# An Antibody Fv Against a Molybdopterin Synthase Sulfur Carrier

A phenylalanine on a strand of the target lay among several heavy-chain side chains in the starting model, with a helical arginine and glutamate nearby. The target was the molybdopterin synthase sulfur carrier subunit from Alteromonadaceae, and the binder an antibody Fv. Every structure and shift in binding described here was predicted, and none was measured.

Target sequence: MITVKTFAQVRELSGCGQLQVPFEAGLDVASLILRLQQQSPAWHDALEGTVLCAVNQTLCDSSALLNENDEVAFFPPVTGG

Starting Fv: VH: QVQLQESGPGLVKPSETLSLTCTVSGFSGKIYYDHWVRQAPGKGLEWLGVIDDGGVTIYNTPFTSRLTISVDTSKNQFSLKLSSVTAADTAVYYCARQDDYGDIHWGQGTLVTVSS VL: EIVLTQSPDFQSVTPKEKVTITCRASQSVEKAFHWYQQKPDQSPKLLIKHADELESGIPSRFSGSGSGTDFTLTINSLEAEDAATYYCQQGYIPLTTFGQGTKLEIK

Structure prediction before any mutation:
Amino acid sequence: MITVKTFAQVRELSGCGQLQVPFEAGLDVASLILRLQQQSPAWHDALEGTVLCAVNQTLCDSSALLNENDEVAFFPPVTGG
Amino acid sequence: QVQLQESGPGLVKPSETLSLTCTVSGFSGKIYYDHWVRQAPGKGLEWLGVIDDGGVTIYNTPFTSRLTISVDTSKNQFSLKLSSVTAADTAVYYCARQDDYGDIHWGQGTLVTVSS
Amino acid sequence: EIVLTQSPDFQSVTPKEKVTITCRASQSVEKAFHWYQQKPDQSPKLLIKHADELESGIPSRFSGSGSGTDFTLTINSLEAEDAATYYCQQGYIPLTTFGQGTKLEIK
């Protein structure tokens, strides 16, 4: 299982701050995003556009491979000045 | 002006639970991240963890088994519990609130001493 | 985690000199990067936000520069009151981290 955590605007738009997603061999962050987006229009909107991602507290891009029991966190970008 | 104030016991016995509360006033935002940070005597700043306005947490890896952060948005408070403390947990504990523009507001800090 | 490495750890300085402190991030933090001054028994005091924006009330002898991974805090014409420990911090993600600190002392 993969633990997914969402923060701030991502959490508010998706309506979900934390959930478990089944792990599959070869799963990467991009594929995880697509699966989350397929769950509902709210998830699609929450992850549309630019979001930041960390896997096990390390900032990553969407090509990062996932392992069993990984924690994936999604954050909105810092609002720029 | 945004103000944060730490409160809780300044002395905790080894093996017990350290418990602190941060009270926030003067903050008007709806989206924020609440942090706990500590500084042992003569050492640098150590980030402990974060909780957002919706209660989602991430704890720094060394603390995942001992740390609990909680929020009470109705009281504008967030709390820290650190279980099974030792003398190594003696530090000044700071609370901080980060808004969605990235600005961080710090508390004054409170010393917690772990001693028998 | 995003590791911030400051240089130097310690510097003995003479008043009126120009002092430069650097901080390198292990990953790009764009401009979500901040500098703090801390004196004994005080909380950290924000000096520079967003890499190069001087915080209100901070003397103009302080300045910051950088983007991405390499950042610099500069003190032009050091004053005795500037003896303190300086920390860098990234706020790019809510998993915030700090540099190890740079202690400045007056010769």

Binder residues are marked HC (heavy chain) or LC (light chain) and numbered sequentially along each chain; residues with no chain label belong to the target. Each design was built on the template, the best design up to that point.

## HC CDR2 and the surface around Phe7

Leucine in place of HC Val56 gave a poorer predicted binder. Valine had rested against the target's Lys5, Phe7 and Gly17, and leucine exchanged Gly17 for Thr6. Contacts appeared at Val78 and Leu52, but backbone hydrogen bonds from HC Thr57 to Lys5 and HC Tyr59 to Gln57 disappeared, suggesting that the longer side chain unseated the loop.

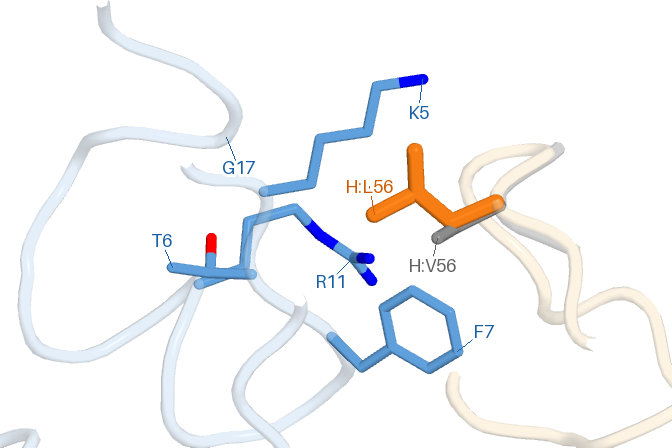
Leucine (orange) in place of HC Val56 (gray, old binder overlaid on the new pose), with target Lys5, Thr6, Phe7 and Gly17 in blue. These views use one predicted model apiece and draw its polar contacts as dashes; the text goes by what most predictions agree on, which may be fewer bonds.

With leucines in place of both HC Gly54 and LC Gly91, the modelled interface deteriorated severely. The glycines had only grazed Arg11 and Val78, respectively. No reliable pose emerged, so crowding or backbone strain at either site remained conjecture.

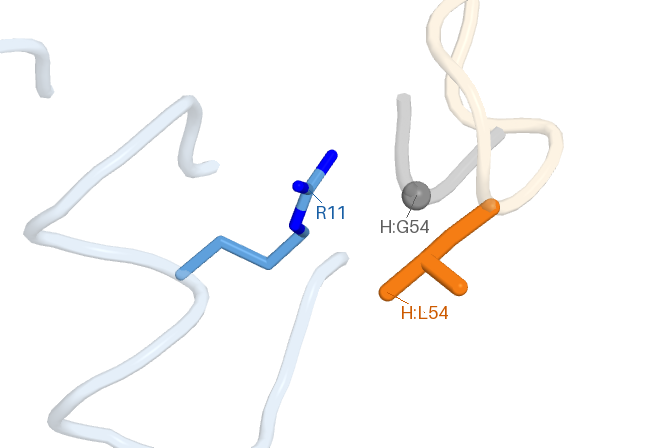
Leucine in place of HC Gly54, shown with target Arg11.

Tryptophan in place of HC Asp52, together with leucine in place of HC Val56, was computed to be unfavorable. The aspartate had lain against Phe7, hydrogen-bonded to the Ala8 backbone and formed a salt bridge with Arg11. The binder shifted, bringing both new side chains onto Phe75, while HC Asp53 took over the bond to Ala8. The added hydrophobic contact apparently did not repay the rearrangement.

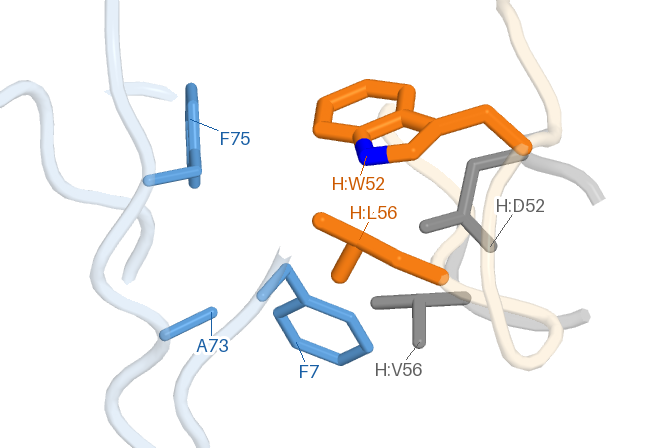
Tryptophan and leucine in place of HC Asp52 and HC Val56, with target Phe7, Ala73 and Phe75 and the old binder overlaid on the new pose.

Glycine in place of HC Asp52 was inferior by the score. All three of the aspartate's interactions vanished, and a new contact between HC Ile31 and Glu12 did not compensate. Made alone, this change pointed to the value of the aspartate itself.

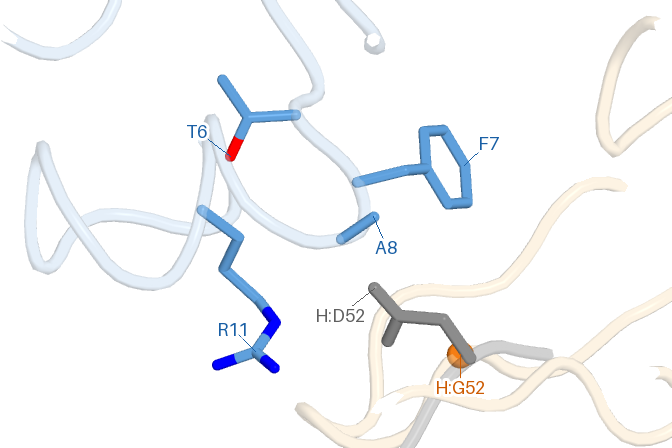
Glycine in place of HC Asp52, with target Phe7, Ala8 and Arg11.

Proline in place of HC Ile58 was expected to hurt greatly. Isoleucine had packed against Phe7 and Gln57, whereas the proline design could not be placed with confidence. Proline restricts the backbone and lacks an amide hydrogen, so it may have distorted a segment whose flanking residues both bonded to the target through their backbones.

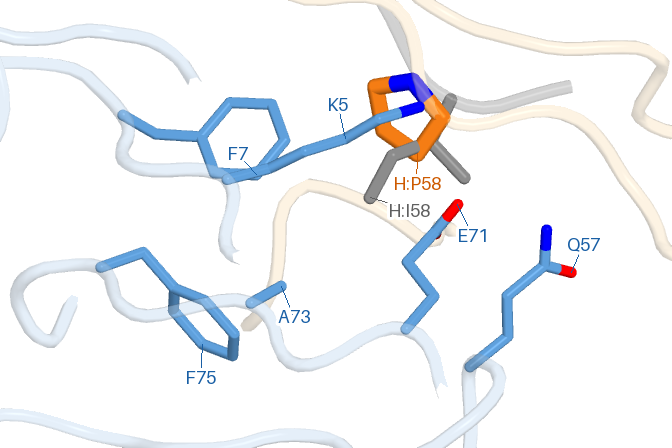
Proline in place of HC Ile58, with target Phe7, Gln57 and Phe75.

A design with glycine in place of HC Asp52 and arginine in place of LC Tyr92 was a poorer predicted binder. Glycine retained only a trace of contact with Phe7. In LC CDR3, tyrosine had leaned on Leu52, whereas arginine merely brushed a nonpolar patch including Leu52, Leu59 and Val78, a surface ill suited to its charge. The arginine's own cost could not be separated out.

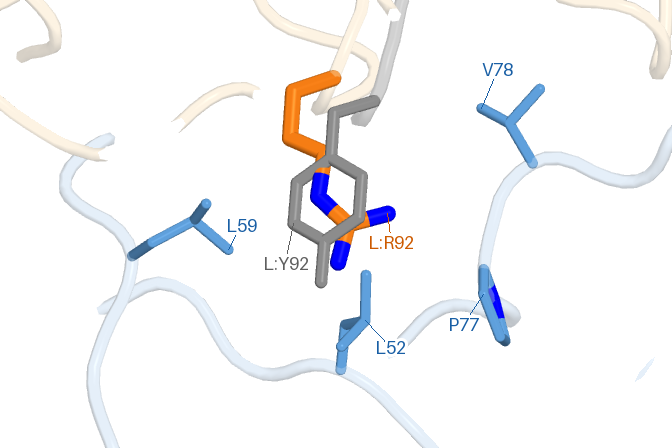
Arginine in place of LC Tyr92, with target Leu52, Leu59, Pro77 and Val78.

Glutamate in place of HC Asp53 was computed to be unfavorable. It preserved the salt bridge to Arg11 and escaped the aspartate's close approach to the like-charged Glu12, so the contacts did not explain the result. The starting Fv remained the template.

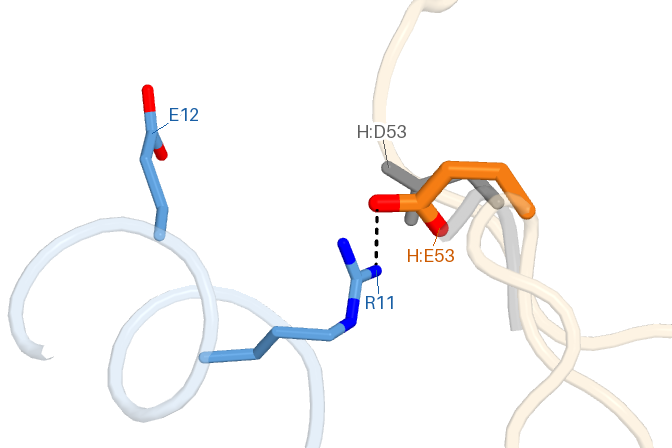
Glutamate in place of HC Asp53, with target Arg11 and Glu12.

## Where the two chains met Gln57

With alanine in place of LC Leu95, the modelled interface improved, and this design became the template. The smaller CDR3 residue still touched Gln57. Elsewhere, HC Tyr101 reached Gly81 and HC Thr61 lost its hydrogen bond to Gln57. The benefit may have come from a small resettling of the Fv, since the local contact offered no explanation.

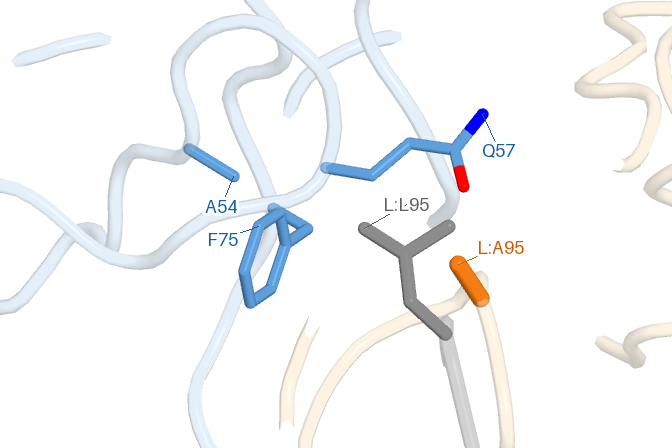
Alanine in place of LC Leu95, with target Ala54, Gln57 and Phe75.

Histidine in place of HC Ile58 was far inferior to the new template by the score. It made hydrogen bonds to Gln57 and Glu71 but gave up the packing on Phe7, and backbone bonds from HC Tyr59 to Gln57 and LC Glu1 to Thr58 were lost. Polar contacts seemed a poor substitute for nonpolar cover over the phenyl ring.

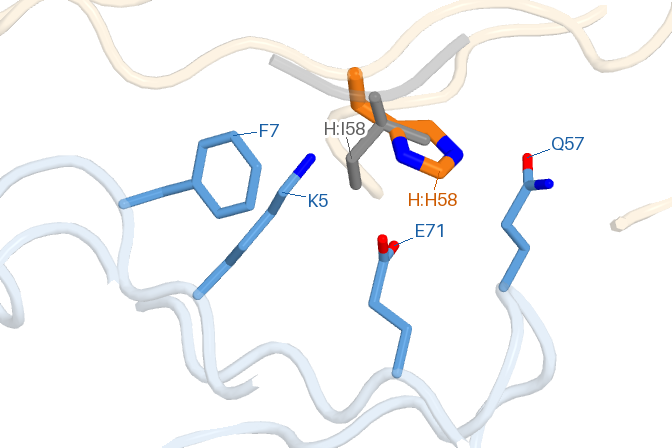
Histidine in place of HC Ile58, with target Phe7, Gln57 and Glu71.

## The helix bearing Arg11 and Glu12

Lysine in place of HC Gly54 was expected to hurt. Where glycine had scarcely reached Arg11, lysine lay against it, bringing two positively charged residues together. Repulsion was plausible, though the earlier leucine design was also consistent with a turn that simply needed glycine.

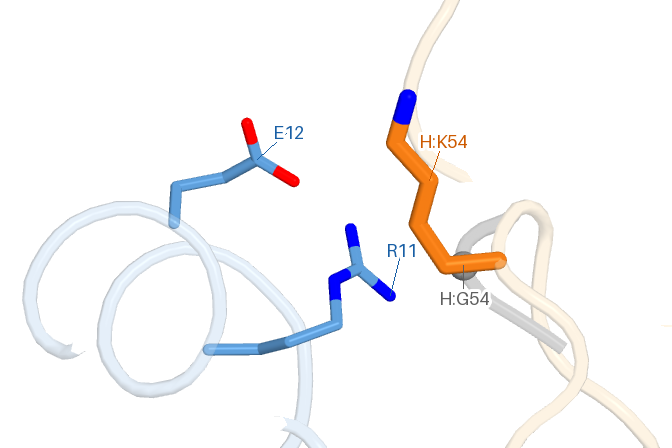
Lysine in place of HC Gly54, with target Arg11 and Glu12.

Tyrosine in place of HC Ile31, in CDR1, made a better predicted binder and was carried forward. Isoleucine had contacted only Ala8; the ring spanned Ala8, Gln9 and Glu12 and hydrogen-bonded to the glutamate. HC Lys30 also gained a salt bridge to Glu12, which no longer sat close to HC Asp53. The likely advantage was broader packing combined with better partners for the target's carboxylate.

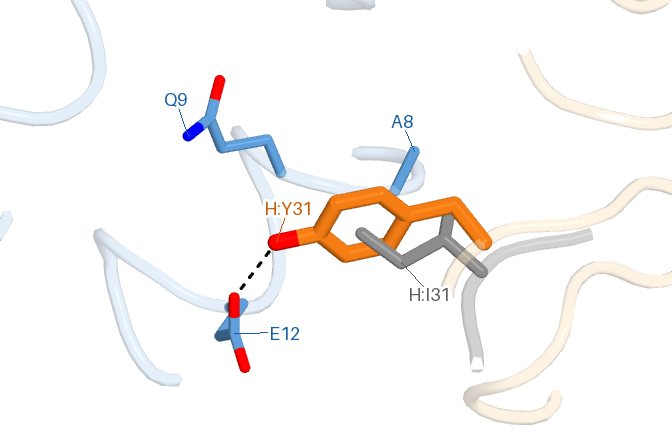
Tyrosine in place of HC Ile31, with target Ala8, Gln9 and Glu12.

Arginine in place of HC Tyr31, combined with serine in place of LC Gly91, was computed to be unfavorable. Arginine paired with Glu12, but HC Lys30 lost its own bridge, so one ion pair merely replaced another. Ala8 lost both this position's packing and its hydrogen bond with HC Asp52, and HC Asp53 again approached Glu12. Serine, like glycine, hardly touched Val78, although it may have shared in the penalty.

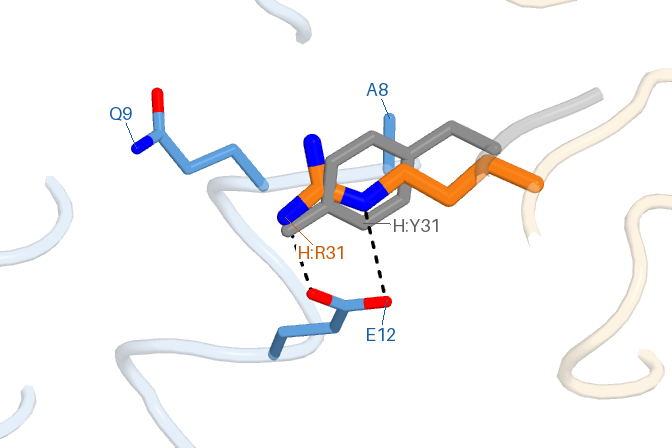
Arginine in place of HC Tyr31, with target Ala8, Gln9 and Glu12.

## The CDR3 loops, Phe75 and the target's tail

Leucine in place of LC Ala95 and tryptophan in place of LC Thr96 were together superior by the score, and both entered the template. The restored leucine touched Phe75 as well as Gln57, while LC Ile93 gained Leu52 and HC Tyr33 gained Ala8. Neither threonine nor tryptophan made lasting contact with the target. Because alanine had earlier outperformed leucine, tryptophan may have helped indirectly by shaping the loop, but it was never tested alone.

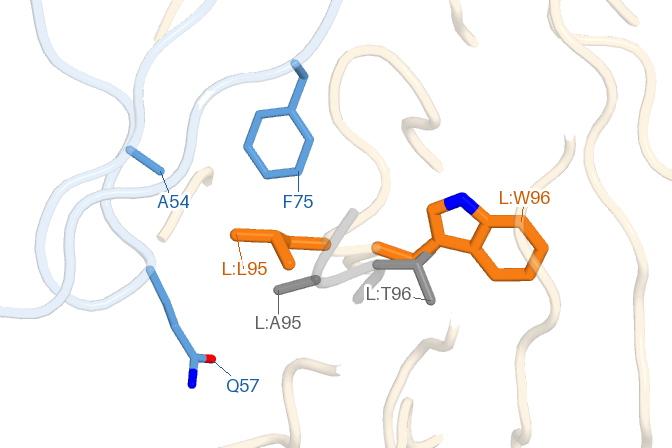
Leucine and tryptophan in place of LC Ala95 and LC Thr96, with target Ala54, Gln57 and Phe75.

With glutamate in place of HC Asp100 and tyrosine in place of LC Ile93, the modelled interface deteriorated. The aspartate had held Thr79 through backbone hydrogen bonds, which dwindled to a glancing contact. Tyrosine kept Leu59 and Phe75 and bonded to the Gln57 backbone but lost Leu52, while LC Ile2 lost its packing and LC Gln27 its hydrogen bond at Leu59. Either change could have been responsible.

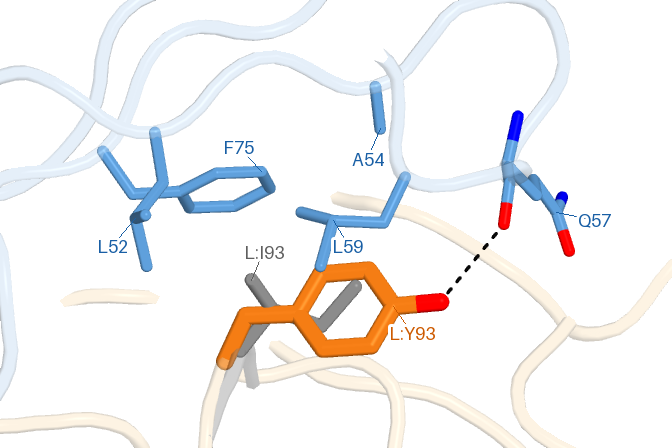
Tyrosine in place of LC Ile93, with target Leu52, Gln57, Leu59 and Phe75.

## The residues facing Ala8

Histidine in place of HC Tyr31 left predicted binding essentially unchanged, and the template kept tyrosine. Histidine reproduced the packing on Ala8, Gln9 and Glu12 and the hydrogen bond to Glu12, though HC Tyr33 lost touch with Ala8. Either ring, each able to donate a hydrogen bond, appeared to serve.

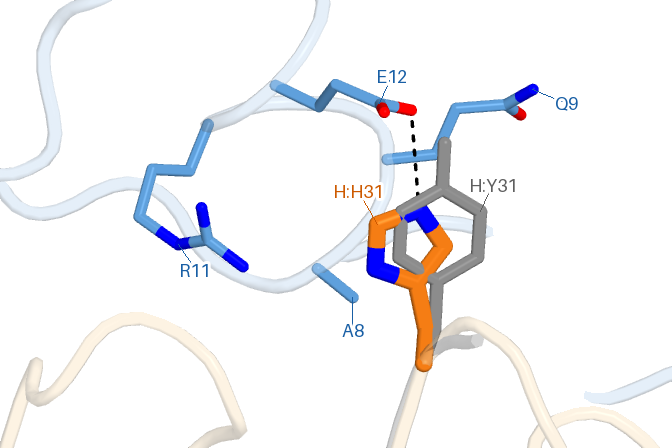
Histidine in place of HC Tyr31, with target Ala8, Gln9 and Glu12.

Isoleucine in place of HC Asp52 produced a much poorer predicted binder. It settled on Phe7 and Phe75 but could not replace the polar bonds to Ala8 and Arg11. The pose shifted, drawing HC Tyr33 off Phe7 and Ala8 and removing the packing of HC Tyr31 on Glu12. As in the design with tryptophan here, a hydrophobic side chain seemed to pull the loop out of register.

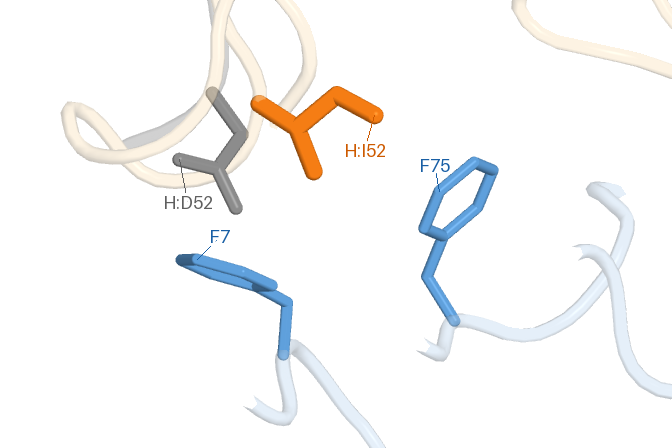
Isoleucine in place of HC Asp52, with target Phe7 and Phe75 and the old binder overlaid on the new pose.

Phenylalanine in place of HC Tyr31, along with tyrosine in place of LC Leu95, was expected to hurt. Phenylalanine kept the ring's packing but, lacking a hydroxyl, lost the bond to Glu12. The new tyrosine traded Phe75 for Ala54, and HC Tyr33, HC Ile58 and LC Ile93 lost contact with Ala8, Gln57 and Leu52, respectively. The missing donor, the added bulk or both may have mattered.

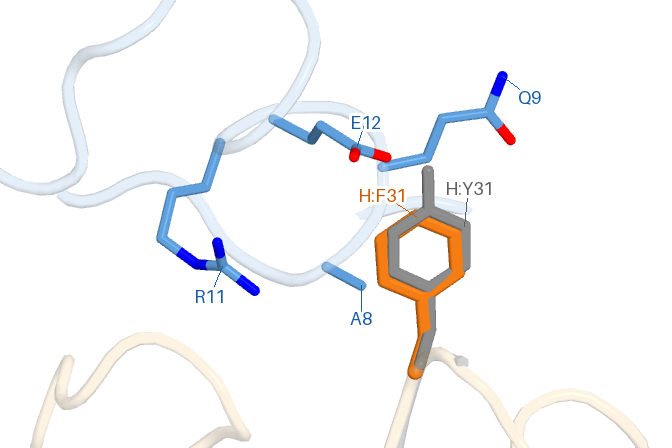
Phenylalanine in place of HC Tyr31, with target Ala8, Gln9 and Glu12.

## The interface as a whole

The best design carried tyrosine in place of HC Ile31 and tryptophan in place of LC Thr96, with LC Leu95 restored. It was a far better predicted binder than the starting Fv, and its interface was modelled with confidence.

Final Fv: VH: QVQLQESGPGLVKPSETLSLTCTVSGFSGKYYYDHWVRQAPGKGLEWLGVIDDGGVTIYNTPFTSRLTISVDTSKNQFSLKLSSVTAADTAVYYCARQDDYGDIHWGQGTLVTVSS VL: EIVLTQSPDFQSVTPKEKVTITCRASQSVEKAFHWYQQKPDQSPKLLIKHADELESGIPSRFSGSGSGTDFTLTINSLEAEDAATYYCQQGYIPLWTFGQGTKLEIK

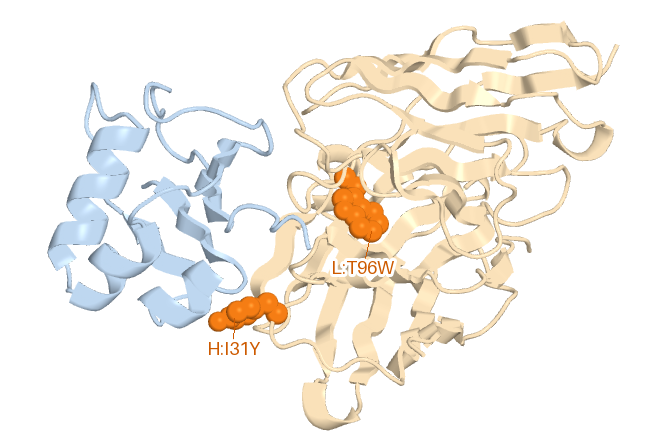
The final complex, with the target pale blue, the binder pale orange and side chains differing from the start as orange spheres.

The predictions favored an intact HC CDR2: HC Asp52 joining the Ala8 backbone to Arg11, HC Asp53 sharing that arginine, glycine at HC position 54, and the branched, nonpolar HC Val56 and HC Ile58 over Phe7. At HC position 31 they favored a ring able to hydrogen-bond to Glu12, supported by HC Lys30. In LC CDR3 they favored hydrophobic cover of Leu52, Leu59 and Phe75 by LC Tyr92 through LC Leu95, with the leucine accompanied by LC Trp96.

They disfavored removing the HC Asp52 side chain or making it hydrophobic, putting proline or histidine at HC position 58, and enlarging HC positions 53, 54 or 56. Designs that gained a hydrogen bond or salt bridge while surrendering a side chain's packing on Phe7, Ala8 or Leu52 were repeatedly computed to be unfavorable.